User: The target is a bacterial SRPBCC domain-containing protein, and its site mixes exposed aromatic rings with histidines and acidic side chains, spread over strands, short helices and loops. How can an antibody Fv cover the greasy parts without leaving polar groups unpartnered?
The target sequence is: MAEYDWSQFHVRMYYLAPLNEVFRRFSTAAGLQSFFIHHATHSSAEGVNRAADEIVQTGDRYHWVYVHSLEHGGTFERVEPDRLVCFTFGHMKVNVSFRDLGQATEVDLHQTNCAIVDPERVWQHVNCRSCWIYFMTNLRSVLAGGPDLRDHDHPNWNDSVSIGFDPESGPGVPRRPTA
The starting Fv is: VH: QVQLPESGPRLVKPSETLSLTCSVSGELIFSYKPYWTWIRQHPGKGLEWIGNINYMEMYSYSPSLKTRLTISIDTSKNQFYLRLNSATAADTAVYYCARLRHIYIDGGLRYYIIDVWGQGTTVTVSS VL: DIVMTQSPLSLPVTPGEPASISCRSSQSLLYSEGNNYLDWYLQKPGQSPQLLIYLASNRFSGVPDRFSGSGSGTYFTLKISRVEAEDVGVYYCMQNLQHRLTFGQGTKVEIK

This is the structural model for those sequences.
Amino acid sequence: MAEYDWSQFHVRMYYLAPLNEVFRRFSTAAGLQSFFIHHATHSSAEGVNRAADEIVQTGDRYHWVYVHSLEHGGTFERVEPDRLVCFTFGHMKVNVSFRDLGQATEVDLHQTNCAIVDPERVWQHVNCRSCWIYFMTNLRSVLAGGPDLRDHDHPNWNDSVSIGFDPESGPGVPRRPTA
Amino acid sequence: QVQLPESGPRLVKPSETLSLTCSVSGELIFSYKPYWTWIRQHPGKGLEWIGNINYMEMYSYSPSLKTRLTISIDTSKNQFYLRLNSATAADTAVYYCARLRHIYIDGGLRYYIIDVWGQGTTVTVSS
Amino acid sequence: DIVMTQSPLSLPVTPGEPASISCRSSQSLLYSEGNNYLDWYLQKPGQSPQLLIYLASNRFSGVPDRFSGSGSGTYFTLKISRVEAEDVGVYYCMQNLQHRLTFGQGTKVEIK
């Protein structure tokens, strides 16, 4: 393959925390709320709610409320305790893998089915990857007993999480003048 | 030019589901990362935002409608949809689909505007 | 929710004269880098709405310079320096600070 594969990306992070603790951060409502989601509700396929600290199971549904009242629903397609959490993310898929390195936990987040046409590939690849880096970096602070790094009090929905790329242009295109 | 024709039944009986389709023409529905938006206008009244959805199926709904409302998107058909359950006469309105799209302002910040509107479709809820 | 209140609700005008519409918000719309998150729309008779002004004072592309917006915080004004017959319709302010967008009640501008 001669070119970069825009249809997918990985974000890999190493956490100084036990594997089961890191896994629960990605697999429980309370866990996700600590670094990523404002309010998370998880339920079985039959609509029975999971407790906030309960690990999700294969086939469970999620309803996530982000800051600024943005909401998202999807399905946990595969969950293997202490190893794997896979969920839908719009038309894309996210697989989160966990590996015990002894003194650290490796998390490998893999997002697939990203758009490969301009200009949407910038949003689905670069913006999503940047957002995952942002939230997964926040998890490093939270796990270390540091502050939650999210901008909870920013009321402006227009620009809640943004990386300095011009989303109307592909990689390497100068930012469009504003005036 | 982007056009947003609305379609669906113009007459809906009380307690039935109001369902509308917005067909996006002139660009792919995921282009420029917009929020695809439904807005309605009751007879003789002003504009009311209903809700929106983006290509990632992230959505935001009006609190007054949230319990009855579903907005969905099908990127393969280049369409997005409005579904409002348990219709009443109070849902009689002109329904617009619209594109909520960002522009760049000073400092490289994003700002969302409604830059394209459909022509509107009148839905009457009556027995 | 941010409540938007327009005044007047009905504005009869004479062509060639100025017109002014006010809009109040229940919360300050002044935020990030000094911007006011307030837009103005016009719905001409029989047409869909169209954007006139964004961020309180910026004219959208193709909007004549007789339209101007001003204000800050909770009070905003749309002015038409010399009303033309084509300017009739219903004018709406809209807050764009919170994702749940809210409109004013509308101001109907019509020829006397």
């Amino acid at each position: 393959m001669a070119e970069y594969d825009w249809s997918q990306f990985h974000v890999r992070m190493y956490y100084l925390a036990p594997l089961n603790e890191v896994f629960r951060r990605f697999s429980t409502a309370a866990g996700l709320q600590s670094f990523f989601i404002h309010h998370a509700t998880h339920s079985s396929a039959e609509g029975v709610n999971r407790a906030a600290d309960e690990i999700v199971q294969t086939g469970d549904r999620y309803h996530w409320v982000y800051v600024h009242s943005l909401e998202h629903g999807g399905t946990f397609e595969r969950v293997e305790p202490d190893r794997l959490v896979c969920f839908t993310f719009g038309h894309m898929k996210v697989n989160v893998s966990f590996r015990d390195l002894g003194q650290a936990t490796e998390v490998d987040l893999h997002q697939t089915n990203c758009a490969i046409v301009d200009p949407e590939r910038v949003w689905q690849h670069v913006n999503c990857r940047s957002c995952w880096i942002y939230f997964m970096t926040n998890l490093r602070s939270v796990l270390a007993g540091g502050p939650d790094l999210r901008d909870h009090d920013h009321p402006n929905w227009n620009d809640s999480v943004s990386i300095g790329f011009d989303p109307e242009s592909g990689p390497g295109v100068p930012r469009r003048p504003t005036a | 030019q982007v056009q947003l024709p609305e379609s669906g039944p113009r007459l809906v009986k009380p307690s039935e589901t109001l369902s509308l389709t917005c067909s996006v023409s002139g660009e792919l529905i995921f282009s420029y990362k917009p929020y695809w938006t439904w807005i309605r206008q009751h007879p003789g009244k002003g504009l009311e935002w209903i809700g929106n959805i983006n290509y990632m199926e992230m959505y935001s709904y009006s609190p007054s409608l949230k319990t009855r409302l579903t907005i969905s998107i099908d990127t393969s058909k280049n369409q997005f949809y409005l579904r409002l359950n348990s219709a009443t006469a109070a849902d009689t309105a002109v329904y617009y689909c619209a594109r909520l799209r960002h522009i760049y302002i000073d400092g490289g910040l994003r700002y969302y505007i409604i830059d394209v509107w459909g022509q509107g479709t009148t839905v009457t809820v009556s027995s | 929710d941010i409540v938007m209140t327009q005044s007047p609700l009905s504005l009869p005008v004479t062509p060639g004269e100025p017109a002014s519409i006010s809009c109040r918000s229940s919360q300050s719309l002044l935020y990030s880098e000094g911007n006011n998150y307030l837009d103005w729309y016009l719905q001409k008779p029989g047409q869909s709405p169209q954007l006139l002004i964004y961020l309180a004072s910026n004219r959208f592309s193709g909007v004549p310079d007789r339209f101007s917006g001003s204000g800050s915080g909770t009070y905003f004004t749309l002015k038409i320096s010399r009303v033309e017959a084509e300017d009739v319709g219903v004018y709406y302010c809209m807050q764009n600070l919170q994702h749940r967008l809210t409109f004013g009640q509308g101001t109907k501008v019509e020829i006397k």

Model: We can follow that mutant by mutant, comparing each with the baseline, the best design so far. All structures and binding changes here come from a model's assessment of each interface, not from measurement. Numbering runs sequentially along each chain rather than by an antibody scheme.

User: The first mutant has alanine in place of heavy-chain Met58, phenylalanine in place of heavy-chain Tyr59 and Tyr112, and leucine in place of light-chain Tyr37. What happens?

Model: Predicted binding is far weaker. In the baseline, CDR-H2's Met58 lies against target Tyr66, Leu70 and His72, while Tyr59 hydrogen-bonds to target His63 and pairs backbones with Glu71. Tyr112 and Tyr37 touch target Asn158. Lost bulk and hydroxyls may matter, but the mutant has no reliable pose to inspect.

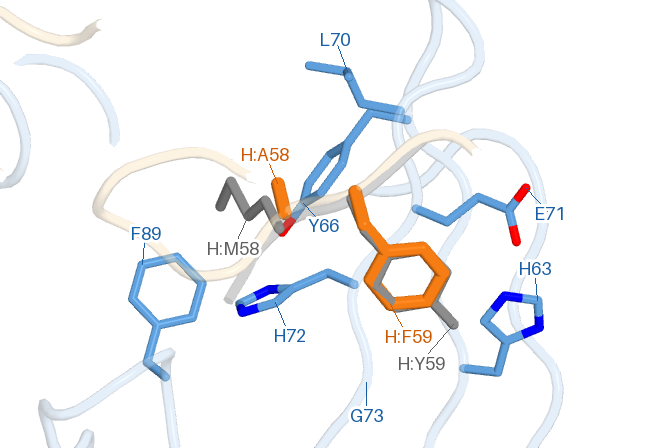
Phenylalanine in place of heavy-chain Tyr59 and alanine in place of Met58, near target His63, Tyr66 and Glu71, with old side chains gray, new ones orange and the target blue. These views use one predicted model apiece and draw its polar contacts as dashes; some don't hold up in repeat predictions, and the text doesn't count them.

User: What about, in the heavy chain, phenylalanine in place of Tyr35, tryptophan in place of Tyr59, isoleucine in place of His102 and aspartate in place of Tyr112?

Model: That is a large predicted loss. Trp59 keeps the backbone pairing but loses the hydrogen bond to target His63. Positions 35 and 112 let go of target Trp157, and position 102 leaves Trp123, so uncovering these rings probably contributes.

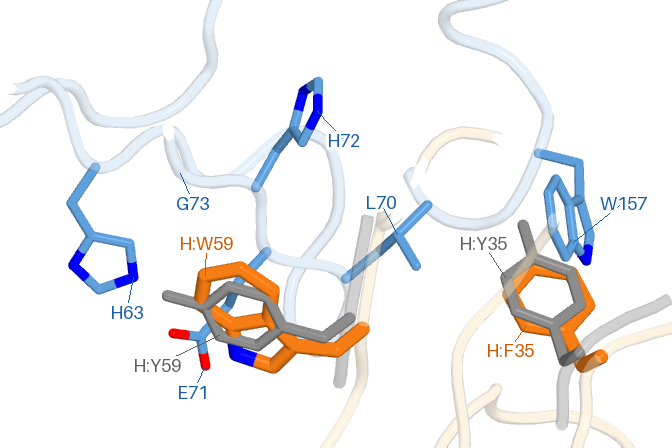
Tryptophan in place of heavy-chain Tyr59 and phenylalanine in place of Tyr35, with target His63, Leu70, Glu71 and Trp157.

User: And heavy-chain leucine in place of Tyr32, tyrosine in place of Ser60 and arginine in place of Leu109?

Model: The mutant comes out far behind in the prediction. Tyr32, in CDR-H1, normally rests on target Pro119 and Glu168, Ser60 hydrogen-bonds to the backbone of target Ser69, and Leu109 only grazes the target. With no dependable new pose, the cause stays open.

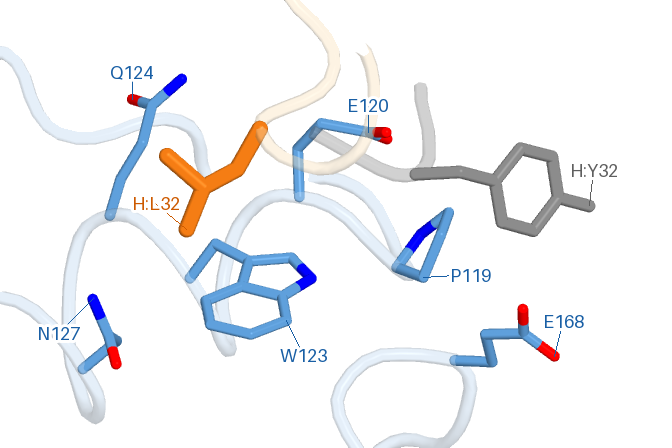
Leucine in place of heavy-chain Tyr32, overlaid on the baseline pose near target Pro119, Glu120 and Glu168.

User: Next come proline in place of heavy-chain Gly107, phenylalanine in place of heavy-chain Gly108 and histidine in place of light-chain Gln98.

Model: These are predicted to improve binding, and all enter the baseline. Neither CDR-H3 glycine made steady contact. Now both replacements lie against target Gly164, and Phe108's backbone hydrogen-bonds to target Ser162. His98, like the glutamine, merely brushes target Trp157. The pose shifts, and heavy-chain Tyr111 and Tyr112 release target Asn158. Replacing flexible glycines may steady the loop while adding surface.

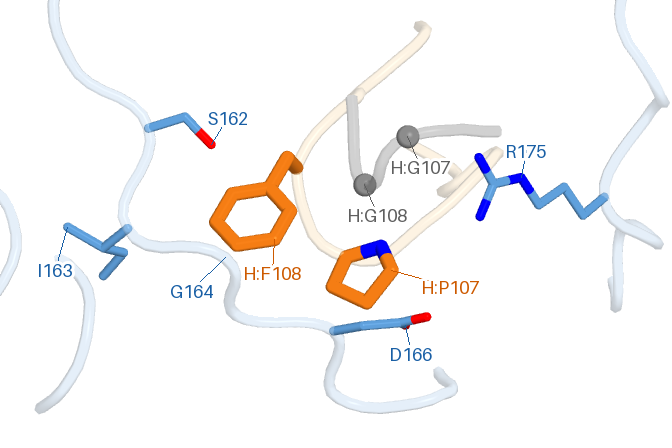
Phenylalanine in place of heavy-chain Gly108 and proline in place of Gly107, beside target Ser162, Ile163 and Gly164.

User: Suppose serine goes in place of heavy-chain Tyr32, valine in place of heavy-chain Leu100, and phenylalanine in place of light-chain Tyr37 and Leu97?

Model: This is predicted to weaken binding greatly. Ser32 touches target Trp123 instead of Pro119, and the shorter Val100 no longer reaches target Trp157. The light-chain positions make little contact before or after, so the smaller heavy-chain residues are the likelier cause.

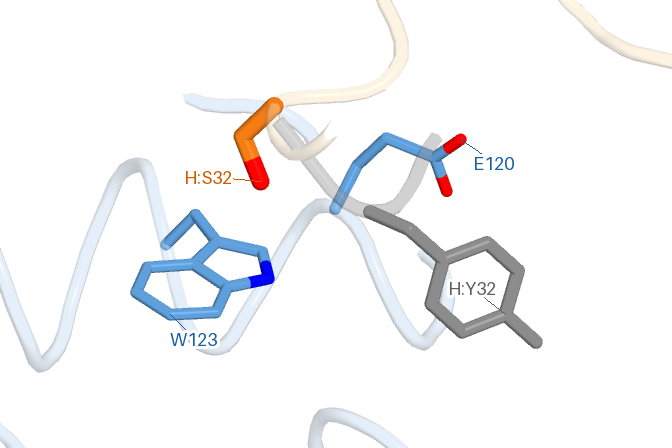
Serine in place of heavy-chain Tyr32 near target Glu120 and Trp123, with the old binder overlaid on the new pose.

User: How about heavy-chain phenylalanine in place of Tyr35 and glycine in place of Glu57?

Model: Predicted binding is stronger, and both mutations carry forward. Phe35 keeps the tyrosine's contacts with target Leu70 and Trp157, nonpolar partners that need no hydroxyl. Position 57 still only skims target Glu71, but removing a negative charge there may ease repulsion. Heavy-chain Met58 also reaches target Phe89. Either mutation could be responsible.

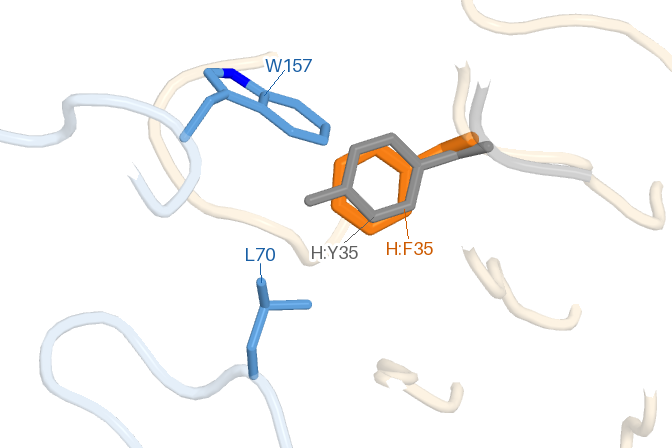
Phenylalanine in place of heavy-chain Tyr35, with target Leu70 and Trp157.

User: Then heavy-chain threonine in place of Phe30, arginine in place of Tyr59 and tyrosine in place of Phe108?

Model: Together they are predicted to impair binding severely. The baseline has Phe30 on target Glu120, Tyr59 bonded to target His63, and Phe108 along target Ser162 to Gly164. Separate patches change at once, and the model cannot place the mutant with confidence.

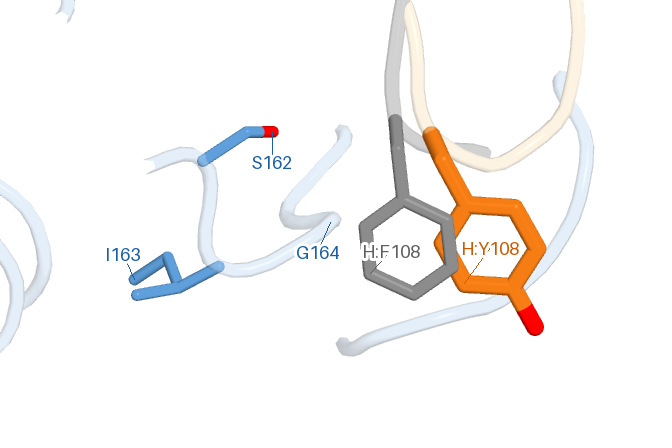
Tyrosine in place of heavy-chain Phe108, overlaid on the baseline pose beside target Ser162, Ile163 and Gly164.

User: What of heavy-chain histidine in place of Phe30, tyrosine in place of Met58 and valine in place of Tyr112, plus isoleucine in place of light-chain His99?

Model: The predicted loss is large, and the pose is uncertain. Flexible Met58 fits among target Tyr66, His72 and Phe89, where a rigid ring might crowd. The mutant also gives up the rings that Tyr112 and His99 set against target Trp157.

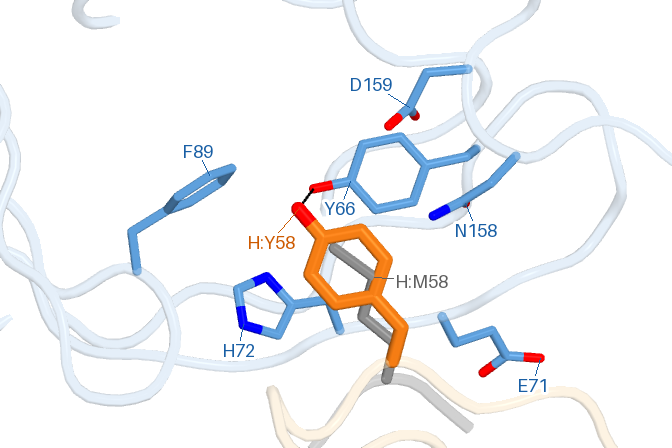
Tyrosine in place of heavy-chain Met58, with target Tyr66, His72 and Phe89.

User: And histidine in place of heavy-chain Tyr59, methionine in place of heavy-chain Pro107 and histidine in place of light-chain Arg100?

Model: This one falls far behind in the prediction, with no trustworthy pose. Arg100 had no steady contact, and Pro107 lay on target Pro174. A histidine at 59 may be too short to reach target His63, while methionine could loosen CDR-H3.

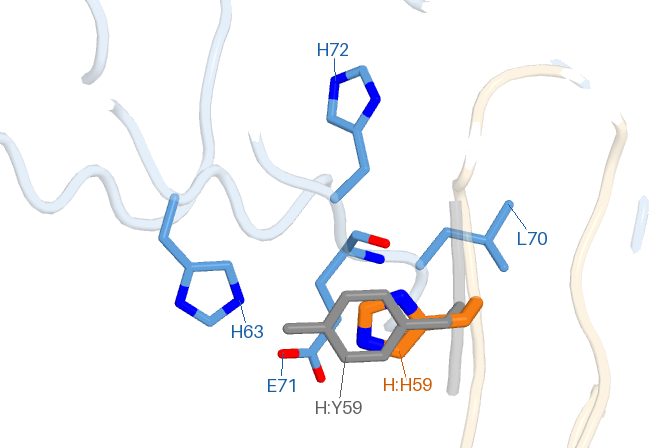
Histidine in place of heavy-chain Tyr59, near target His63 and Glu71.

User: Consider glycine in place of heavy-chain Tyr59, with light-chain lysine in place of Ser32 and histidine in place of Asn96.

Model: Predicted binding is weaker. Gly59 still pairs backbones with target Glu71, but the side-chain packing and His63 bond vanish, and heavy-chain Met56 loses its bond to target His72. Lys32 gains a salt bridge to target Asp151 and His96 a backbone bond to Trp157, apparently without compensating.

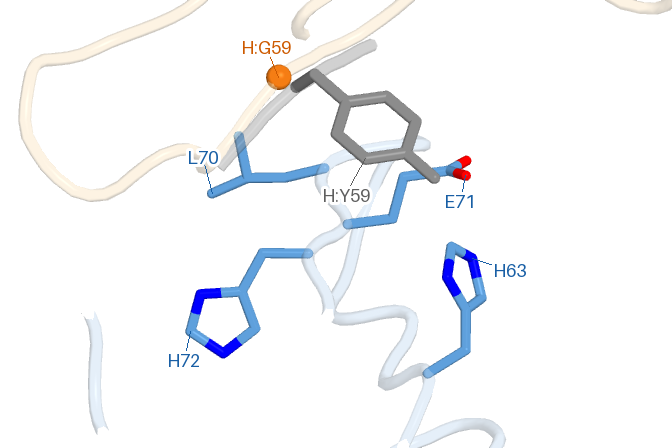
Glycine in place of heavy-chain Tyr59, near target His63, Glu71 and His72.

User: What about heavy-chain phenylalanine in place of Tyr55, valine in place of Pro107 and leucine in place of Arg110?

Model: Predicted binding is about the same, so the baseline stays. Phe55 keeps the contacts with target His91 and Gln124, suggesting the ring is enough. Val107 trades target Pro174 for Gly164. Leu110 gives up a salt bridge to target Asp159, a loss that is either cheap or offset.

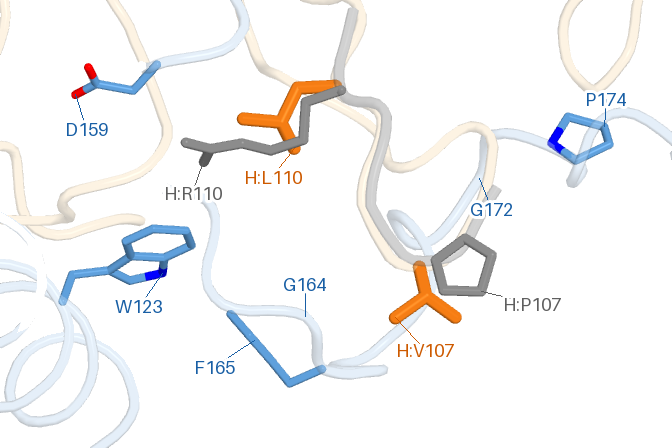
Valine in place of heavy-chain Pro107 and leucine in place of Arg110, with target Asp159, Gly164 and Pro174.

User: Next are heavy-chain isoleucine in place of Tyr32 and methionine in place of Phe108, with light-chain tyrosine in place of Ser32 and tryptophan in place of Leu97.

Model: These are predicted to weaken binding. The pose shifts, Ile32 loses target Pro119 and Pro167, and Met108 leaves the target's Ser162 loop. The new light-chain rings reach target Trp157 and Asn156, but seemingly cannot make up for the missing heavy-chain ones.

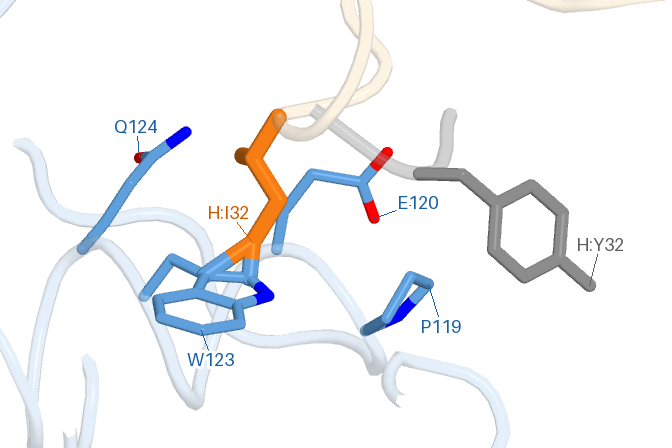
Isoleucine in place of heavy-chain Tyr32 near target Pro119, Glu120 and Trp123, with the old binder overlaid on the new pose.

User: And aspartate in place of heavy-chain Tyr104, with light-chain histidine in place of Tyr31 and arginine in place of Ser61?

Model: The prediction is essentially unchanged, and none is kept. Asp104 loses the tyrosine's hold on target Phe165 and sits near the like-charged Asp166 and Glu168. His31 loses hydrogen bonding to the target backbone, and position 61 stays clear. Heavy-chain Arg110 gains target Trp123, but the contacts do not really explain the tie.

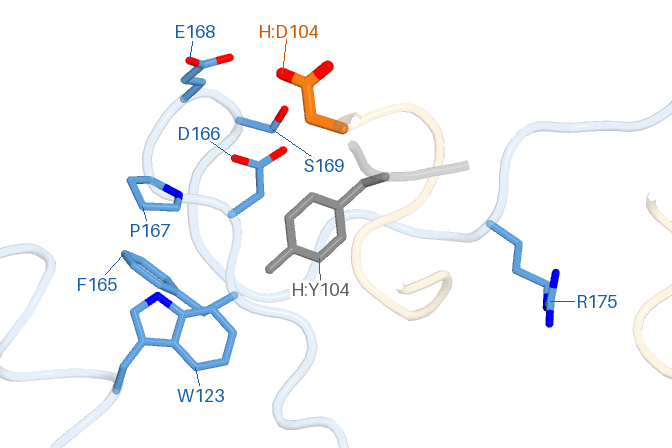
Aspartate in place of heavy-chain Tyr104, with target Phe165, Asp166 and Glu168.

User: How does the heavy chain fare with lysine in place of Tyr59, histidine in place of Arg101 and threonine in place of Pro107?

Model: It comes out behind in the prediction. Lys59 stays against target Glu71 but lacks the His63 bond, and Thr107 makes no steady contact. Salt bridges from Arg101 to target Glu168 and from heavy-chain Lys33 to target Asp159 disappear, plausibly a cost on this acidic surface.

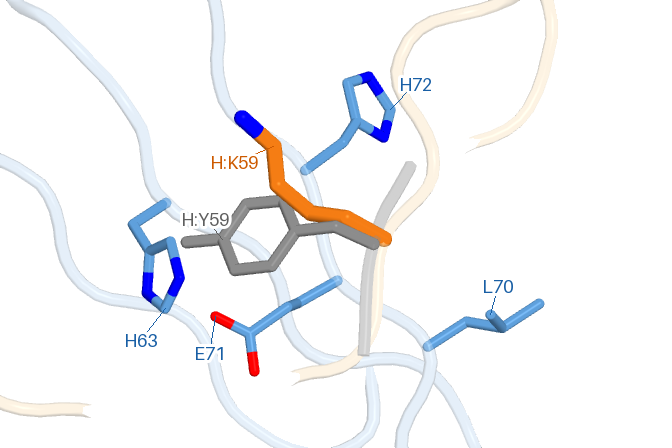
Lysine in place of heavy-chain Tyr59, near target His63 and Glu71.

User: What about heavy-chain histidine in place of Met56 and glutamate in place of Arg110, plus glycine in place of light-chain Leu97?

Model: Predicted binding is much weaker, and the pose moves. His56 keeps the backbone bond to target His72 but leaves Phe89 and Gly90, perhaps being too polar and rigid for that patch. Glu110 reverses the charge that paired with target Asp159, and Gly97 loses target Pro155.

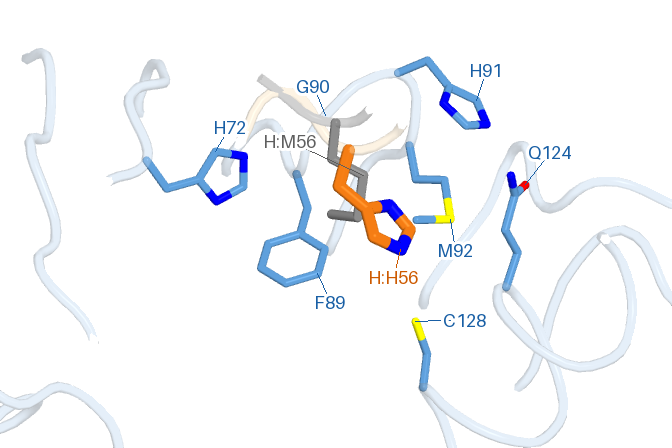
Histidine in place of heavy-chain Met56, with target His72, Phe89 and Met92.

User: Now take heavy-chain threonine in place of Ser31 and leucine in place of His102, with light-chain proline in place of Ser32 and tyrosine in place of His99.

Model: That is a predicted gain, and all join the baseline. In a shifted pose, Thr31 hydrogen-bonds to target Glu120, which the serine only grazed. Pro32 lies on target Trp157 instead of His154, while Tyr99 keeps His68 and Leu70 but leaves Trp157. Leu102 releases target Trp123, which heavy-chain Tyr32 now hydrogen-bonds. The benefit may come from the overall reseating.

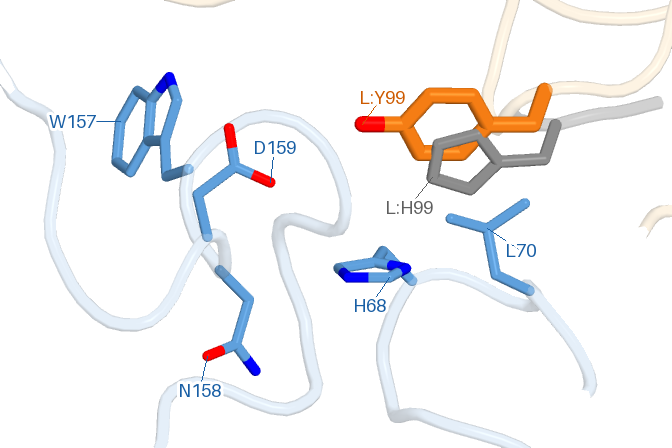
Tyrosine in place of light-chain His99, with target His68, Leu70 and Trp157.

User: And heavy-chain arginine in place of Tyr32 and histidine in place of Tyr104?

Model: The pair is predicted to impair binding. Arg32 reaches target Glu120 and Glu168 but abandons Pro119, Trp123 and Pro167, which probably suit a flat ring better. His104 keeps target Pro167 but loses Phe165, and heavy-chain Thr31 and Phe108 lose their hydrogen bonds.

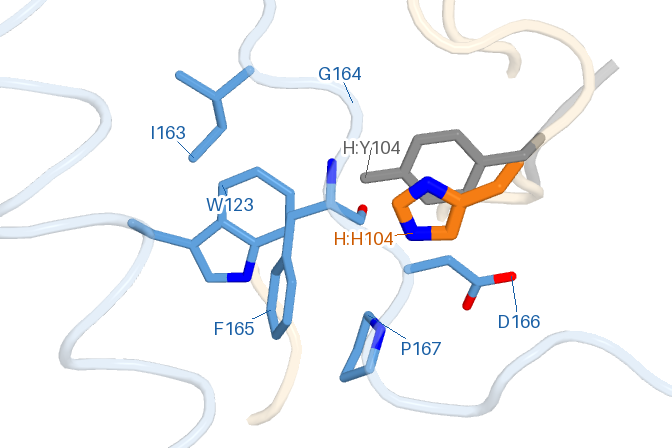
Histidine in place of heavy-chain Tyr104, with target Phe165, Asp166 and Pro167.

User: Which design is best overall?

Model: The current baseline, with a confidently modelled interface and far stronger predicted binding than the start. It carries heavy-chain Thr31, Phe35, Gly57, Leu102, Pro107 and Phe108, and light-chain Pro32, His98 and Tyr99.
Its sequence is: VH: QVQLPESGPRLVKPSETLSLTCSVSGELIFTYKPFWTWIRQHPGKGLEWIGNINYMGMYSYSPSLKTRLTISIDTSKNQFYLRLNSATAADTAVYYCARLRLIYIDPFLRYYIIDVWGQGTTVTVSS VL: DIVMTQSPLSLPVTPGEPASISCRSSQSLLYPEGNNYLDWYLQKPGQSPQLLIYLASNRFSGVPDRFSGSGSGTYFTLKISRVEAEDVGVYYCMQNLHYRLTFGQGTKVEIK

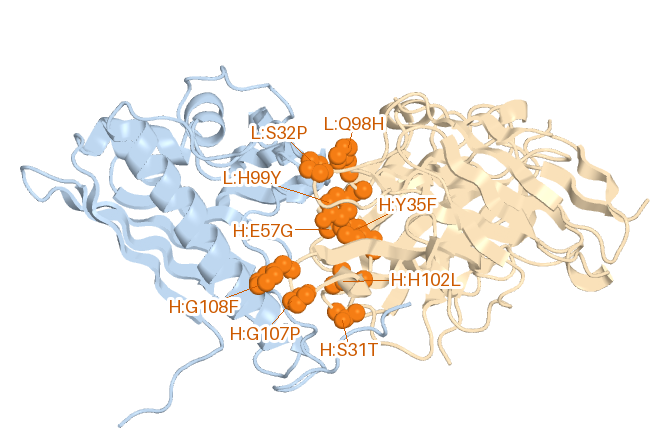
The final complex, with the target pale blue, the binder pale orange and side chains that differ from the start as orange spheres.

User: So what does this target want from a binder?

Model: Mutations always come in groups here, so single-position lessons are inferences. On the heavy chain, the predictions favor flexible, nonpolar methionines at 56 and 58 around target Phe89, Tyr59 bonded to target His63 and Glu71, and Tyr32 across target Pro119, Trp123 and Pro167. Every mutant altering one of these falls behind. They also favor Phe35 on target Leu70, Thr31 bonded to Glu120, and Pro107 with Phe108 near Gly164. On the light chain, they favor Pro32 on target Trp157, His98 at Asn156 and Tyr99 against His68 and Leu70.

Heavy-chain Lys33, Lys66 and Arg110 complement the target's acids, though Arg110, like Tyr55 and Tyr104, can change in a mutant that ties. The predictions argue against shrinking the central nonpolar side chains, swapping Tyr32 or Tyr59 for charged residues, and expecting a new peripheral contact to repay lost packing.